# Mutating a minibinder against a DUF3887 domain-containing protein

Target, a DUF3887 domain-containing protein from Sphingobacteriaceae: MKNKIYAALCLTTLLFTATSCNVNSSYINREEDKKDAEKVADQFYELLQKKDFQKVDPLLSTKFKAATSAEKLNDYLNGALNKLGEIKSEKLDHWESKVVKGTNPSANYVLYYVVERTKYQSKETVTLTAENDQIKIQGYNVNSDGLLLDK

Starting binder, 69 residues: EEEEEELEELFKRMVKAAKKGEEFEVKPNGKRIIFSNLAPFDDDDEDDFTYKNYKKEFFKAVRKLAKKQ

Predicted structure:
Amino acid sequence: MKNKIYAALCLTTLLFTATSCNVNSSYINREEDKKDAEKVADQFYELLQKKDFQKVDPLLSTKFKAATSAEKLNDYLNGALNKLGEIKSEKLDHWESKVVKGTNPSANYVLYYVVERTKYQSKETVTLTAENDQIKIQGYNVNSDGLLLDK
Amino acid sequence: EEEEEELEELFKRMVKAAKKGEEFEVKPNGKRIIFSNLAPFDDDDEDDFTYKNYKKEFFKAVRKLAKKQ
Repeated sequence: MKNKIYAALCLTTLLFTATSCNVNSSYINREEDKKDAEKVADQFYELLQKKDFQKVDPLLSTKFKAATSAEKLNDYLNGALNKLGEIKSEKLDHWESKVVKGTNPSANYVLYYVVERTKYQSKETVTLTAENDQIKIQGYNVNSDGLLLDK
Repeated sequence: EEEEEELEELFKRMVKAAKKGEEFEVKPNGKRIIFSNLAPFDDDDEDDFTYKNYKKEFFKAVRKLAKKQ
């Protein structure tokens, strides 16, 4: 009578220990993952083009906001506007993505844009991450000759 | 090689500047490029996906500028 109970207990214990193993699958550079990130980046660039800098906050990750005050972000965006001009268009030049599904899920995206502006062209990088099942902007980089103040 | 070690060190300095919200200037062959970054990645994890990709683009940009002689 008790032998079956002991066998079931041992099987249950083995199942619990087996289920504690990390099982993850990585998906690299999938078009569908890129499209998910592009939707957020498109909203970001739409706001920048309209100069609605105060409306950018909901698109930003917690880490972004912890590292960058609202005042610093506003100064950065206005600085780019003043030095490089208004955004006319953005074109995704290349991108990379890594989505991990499983016991330790994550998603990270890097989008590289060529941005036409009224004074200078810029090369811009938007980095994004999944936060609470939402894609958020984790970083923003602007590179242009127009950022040079002098010689 | 020696060049890659120099680029690696340069990139780590750029990451430190970016964490402070500072612009970082690189002058290969007397030509300048300025990197301006908001909210960069975590530099404690050099195997991080975003860190590695940003480093790759940094190396490419600096190498391209250095070859324009």

The site spanned the target's strands and neighbouring helices. The binder's second strand paired with target Y140 and V142, setting binder L38 among target F64, T68, L73 and Y76. The binder's second helix lay across the target strands bearing H94, E96, V110 and Y112.

All structures and binding outcomes here are in silico predictions, not measurements. Each variant was a mutated copy of the baseline, the best binder so far, and was compared with it.

## 1. Y54V

Y54V, in the second helix, was predicted to be harmless but no gain. Tyrosine had hydrogen-bonded to target N141, while valine only grazed target Y112 and T127. That bond seemed dispensable here, and the baseline stayed.

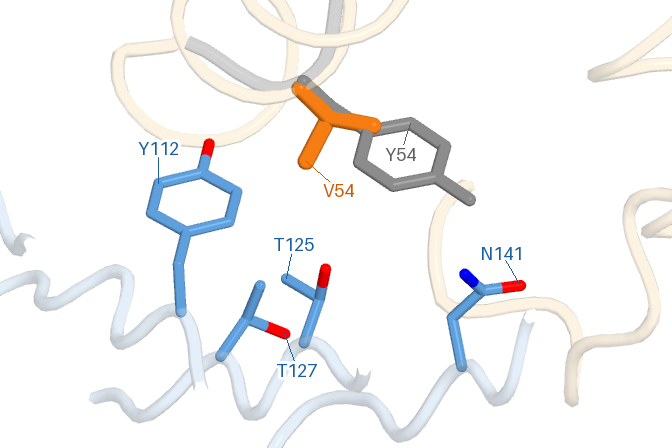
Y54V near target Y112, T127 and N141, with the old side chain gray, the new one orange and target residues blue. In every panel, a dashed line is a polar contact in that particular model; the text follows the consensus of the predictions, so the two can differ.

## 2. E57N

Further along that helix, E57N left predicted binding about level and was not kept. Asparagine gave up the hydrogen bond to target H94 but still lay against target Y112, suggesting that the negative charge was not essential.

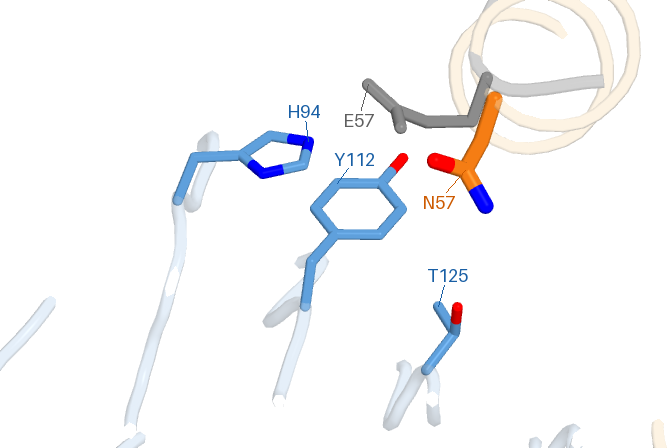
E57N beside target H94 and Y112.

## 3. F49I

F49I underperformed in silico. The helical phenylalanine had covered target E96, S97, K98 and N108 through V110, and without it no reliable pose emerged. A branched side chain probably could not replace a flat ring on this broad patch.

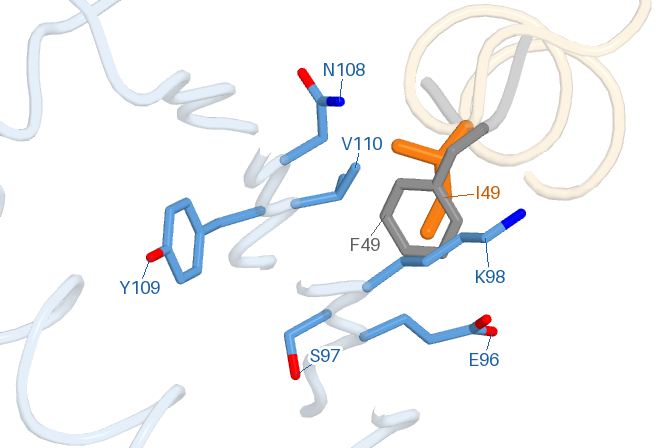
F49I overlaid on the baseline pose, with target E96, K98, N108 and V110.

## 4. L38V

On the second strand, L38V was predicted to weaken binding. Leucine had nestled among target F64, T68, L73 and Y76, whereas the variant could not be placed with confidence. Valine, one carbon shorter, may have underfilled this largely hydrophobic pocket.

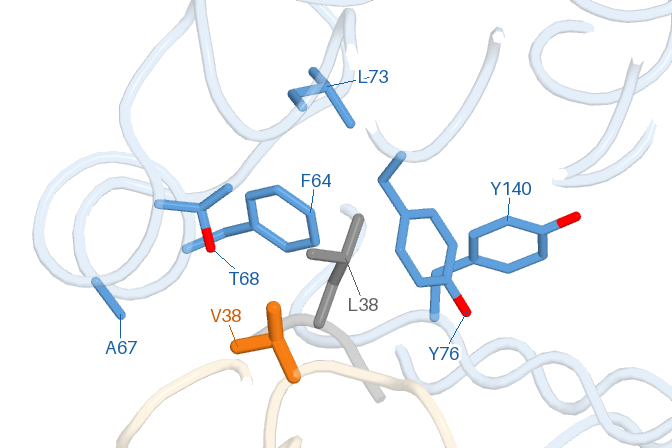
L38V superimposed on the baseline pose, among target F64, T68, L73 and Y76.

## 5. F49V

F49V was predicted to be harmful. As with isoleucine, the binder had no dependable pose once the ring over target K98, N108 and V110 was gone, again suggesting a need for broad coverage.

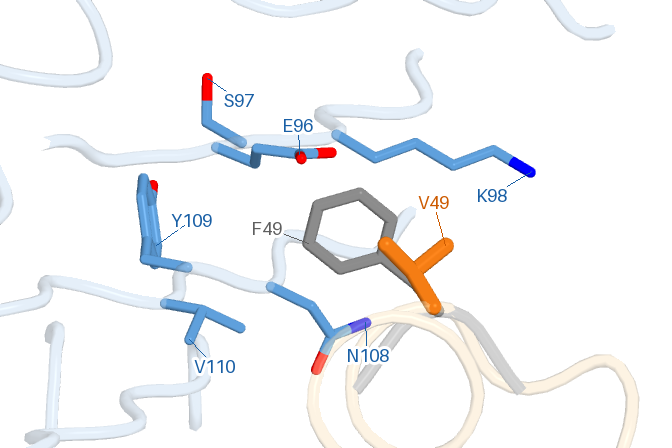
F49V overlaid on the baseline pose, facing target K98, N108 and V110.

## 6. I33D and E57K

Together, I33D and E57K underperformed in silico, leaving the pose uncertain. Binder I33 had touched target N143, and binder E57 had bonded to target H94. Either aspartate's poor fit to strands or the helix's charge reversal could have been responsible.

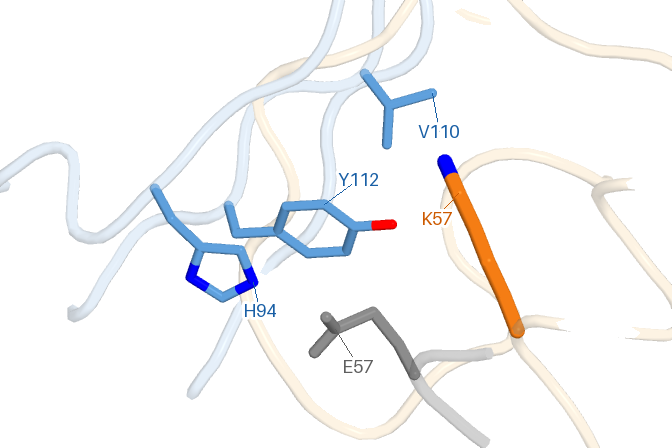
E57K laid onto the baseline pose, near target H94 and Y112.

## 7. A39M

A39M, in the loop after the second strand, made little predicted difference and was dropped. Alanine had rested on target F64, while the longer methionine merely brushed target T127, Q138 and G139, apparently finding no firm seat.

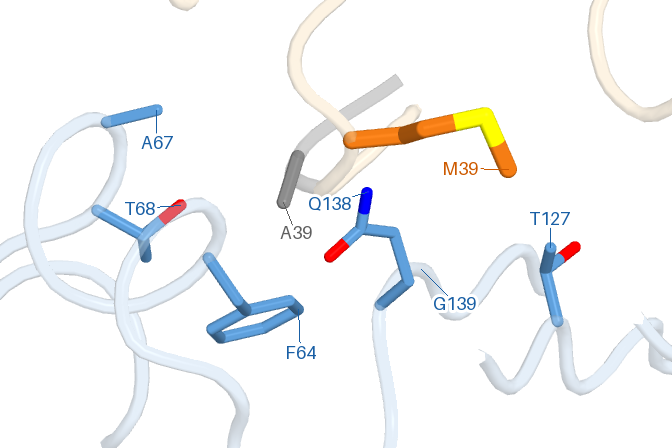
A39M with target F64, T127, Q138 and G139.

## 8. N37F and N53L

The pair N37F and N53L was predicted to weaken binding. Binder N37 had hydrogen-bonded to target N141, and binder N53 had sat against target E96 and V110. No convincing pose remained. Hydrophobic groups may have suited these partly polar surroundings poorly, though neither mutation was isolated.

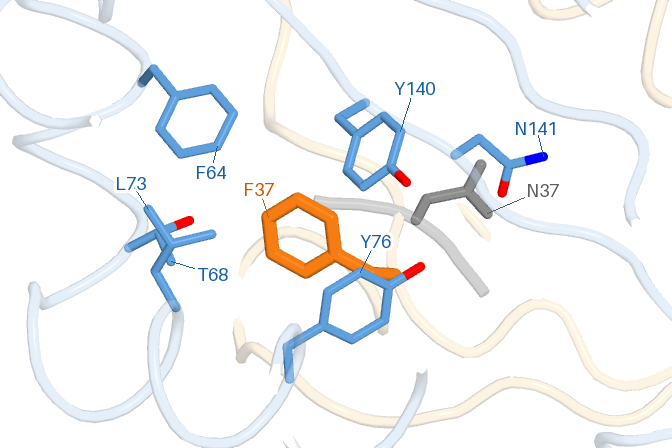
N37F near target Y140 and N141.

## 9. N53S

N53S outperformed the baseline by a wide margin in silico and replaced it. Serine kept the contact with target V110 and the backbone bond to target Y112, adding side-chain hydrogen bonds to target E96 and Y112. Binder I34 also gained backbone pairing with target S144. The small hydroxyl group plausibly let the helix settle more snugly.

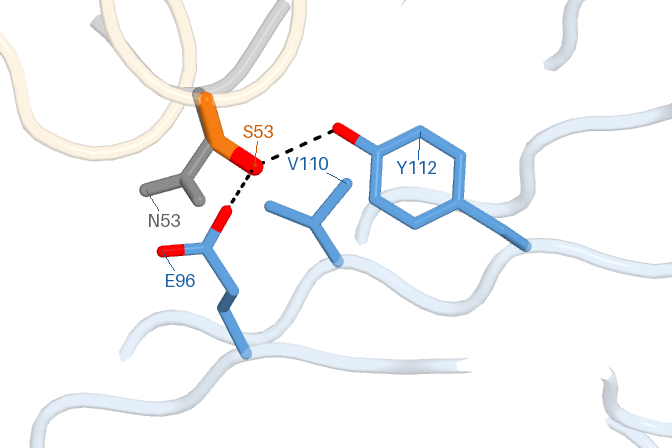
N53S among target E96, V110 and Y112.

## 10. I34V and S36Y

Combining I34V and S36Y on the second strand was predicted to be harmful. Valine lost the backbone bond to target S144 and the contact with target L148. Tyrosine added packing against target A80 and V142 but lost serine's backbone bond to target Y76. The new packing may not have repaid those losses.

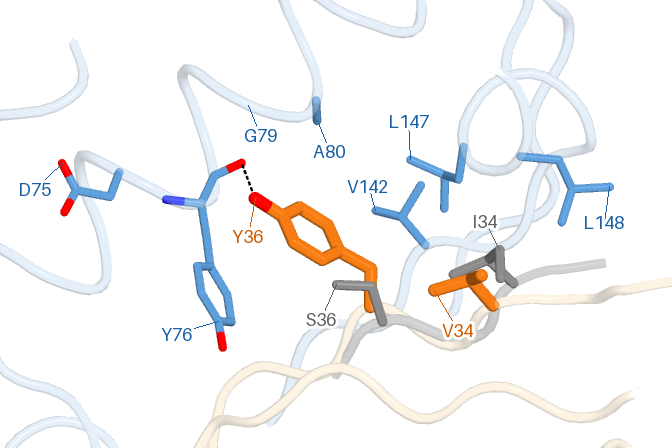
I34V and S36Y with target Y76, A80, V142, L147 and L148.

## 11. I34V

Alone, I34V was predicted to be harmless, and the baseline stood. Valine again held target L147 while losing target S144 and L148. The previous setback therefore seemed to involve S36Y, alone or in combination.

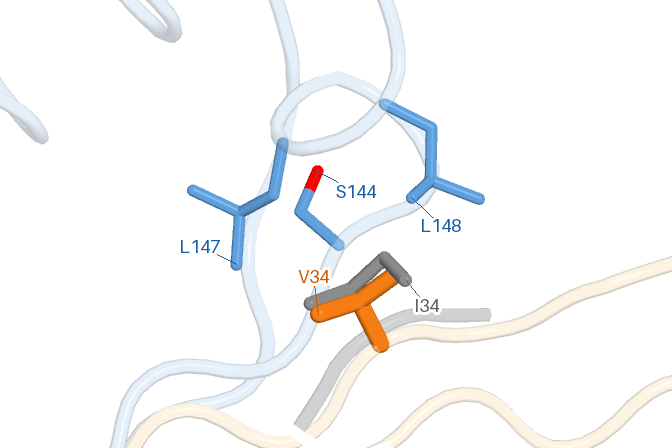
I34V beside target S144, L147 and L148.

## 12. I33E, I34V and A61I

I33E, I34V and A61I were jointly predicted to strengthen binding, and all were carried forward. Glutamate hydrogen-bonded to target N143, where isoleucine had only packed, and valine this time retained target S144, L147 and L148. In the second helix, I61 reached target K123, which alanine had not steadily touched. Binder R32 also gained a salt bridge to target D150. No single mutation could be credited.

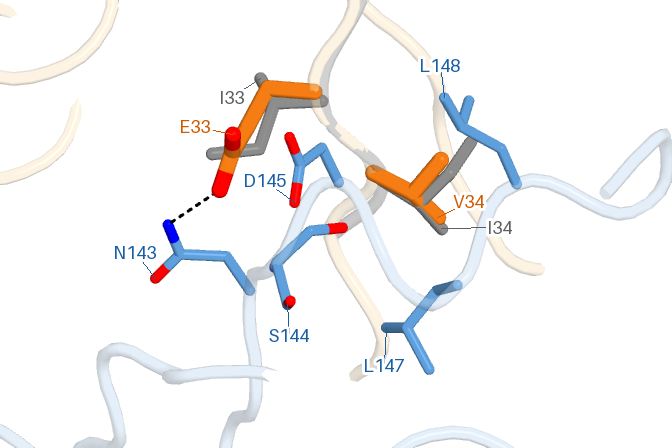
I33E and I34V along target N143, S144, L147 and L148.

## 13. A39L

A39L was predicted to be helpful and joined the baseline. Leucine gave up target F64 and scarcely reached target N141, so its own contacts did not explain the gain. Neighbouring binder P40 now met target Q138, hinting at a shifted loop.

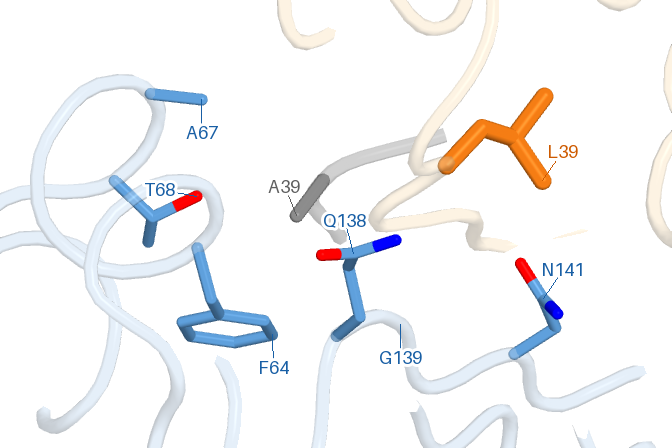
A39L near target F64, Q138 and N141.

## 14. L38F

L38F underperformed badly in silico. Phenylalanine kept leucine's contacts with target F64, T68, Y76 and Y140 and added target L73, which the baseline had just lost. The contacts alone gave no explanation, though the rigid ring may have crowded the pocket.

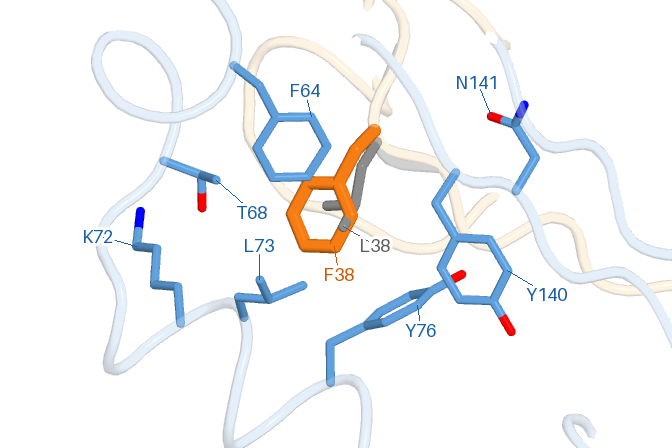
L38F among target F64, T68, L73 and Y76.

## 15. Y54N

Y54N was predicted to weaken binding sharply. Tyrosine had packed against target N141, with a backbone bond to target Y112, while asparagine made only glancing contacts. Since valine had been tolerated on the starting binder, this position may need some hydrophobic bulk, or may have mattered more after the intervening mutations.

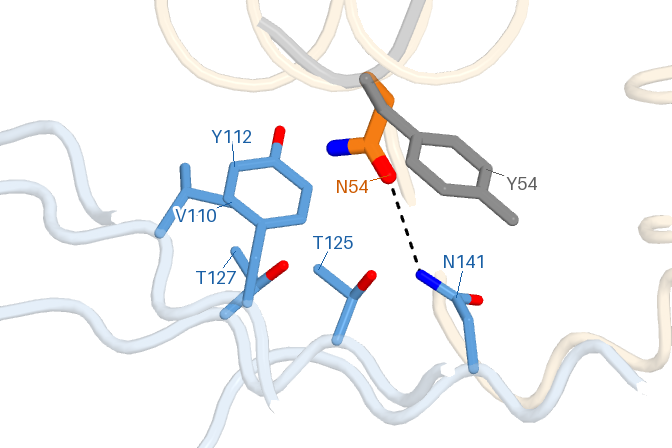
Y54N facing target V110, Y112, T125, T127 and N141.

## 16. E2I and S36Y

E2I with S36Y outperformed the baseline in silico, and both were adopted. Binder position 2, near the N-terminus, had no steady target contact before or after. This time Y36 preserved serine's backbone bonds to target Y76 and V142, and binder N37 gained a bond to the backbone of target V142. The contrast with variant 10 could reflect E2I or the changed background.

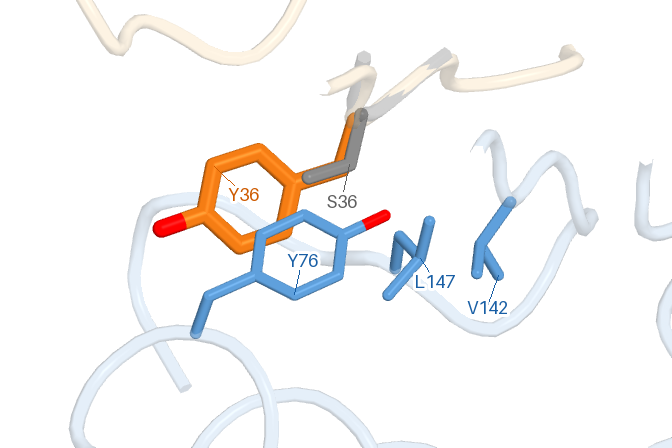
S36Y beside target Y76 and V142.

## 17. M14F

In the first helix, M14F was predicted to be very harmful. Methionine had no steady target contact, and phenylalanine only skimmed target N141. Binder E33 and N37 lost their bonds to target N143 and V142, and binder L38 left target T68. The bulky ring may have displaced the binder's strand.

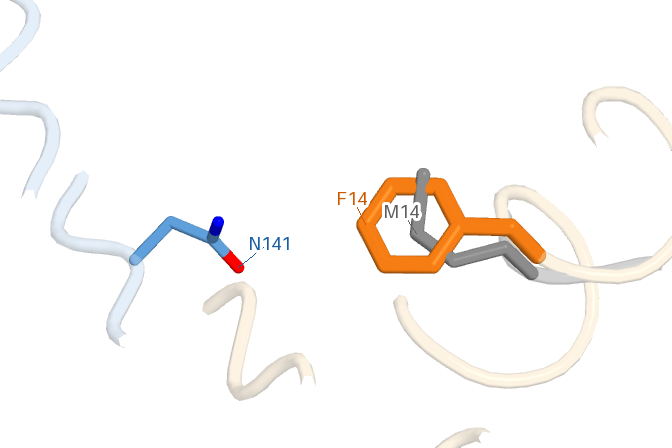
M14F near target N141.

## 18. M14F, N37G and D47N

M14F, N37G and D47N together underperformed in silico. Binder F14 again only grazed target N141, and loop position 47 stayed clear of the target. Glycine replaced asparagine's packing on target N141 and bond to target V142 with a backbone bond to target N141. Any room it made for the ring was apparently insufficient, and the baseline held.

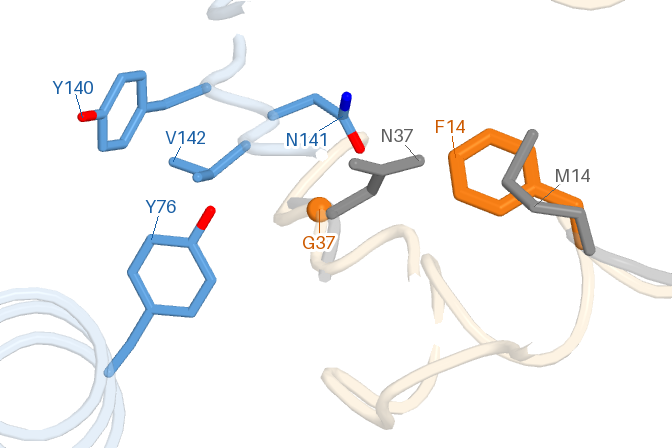
N37G and M14F with target Y140, N141 and V142.

## The final design

Variant 16 was the best overall, carrying E2I, I33E, I34V, S36Y, A39L, N53S and A61I. It far outperformed the starting binder in silico, with a confidently predicted interface.

Final binder: EIEEEELEELFKRMVKAAKKGEEFEVKPNGKREVFYNLLPFDDDDEDDFTYKSYKKEFFKIVRKLAKKQ

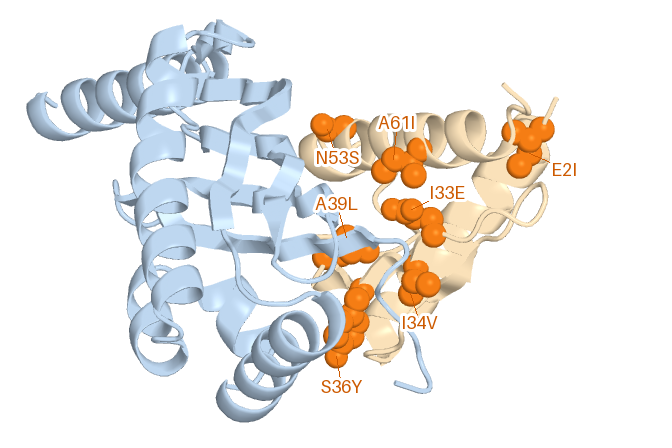
The final complex, with the target pale blue, the binder pale orange and side chains that differ from the start as orange spheres.

## What this target wants

The predictions favored a binder strand pairing with target Y140, V142 and S144 through positions 38, 36 and 34. Leucine suited the pocket at 38 better than either valine or phenylalanine. Position 34 accepted isoleucine or valine against target L147, and leucine was preferred at loop position 39.

On the binder's helix, they favored phenylalanine at 49 over the target's strands, a small hydroxyl at 53 bonding to target E96 and Y112, and some hydrophobic bulk at 54. Position 57 tolerated asparagine. E33, Y36, I61 and I2 were favored only within combinations, so their separate value remained unknown.

The predictions argued against branched aliphatic residues at 49, asparagine at 54 and phenylalanine at 14. They also disfavored pairing aspartate at 33 with lysine at 57, or making both 37 and 53 hydrophobic.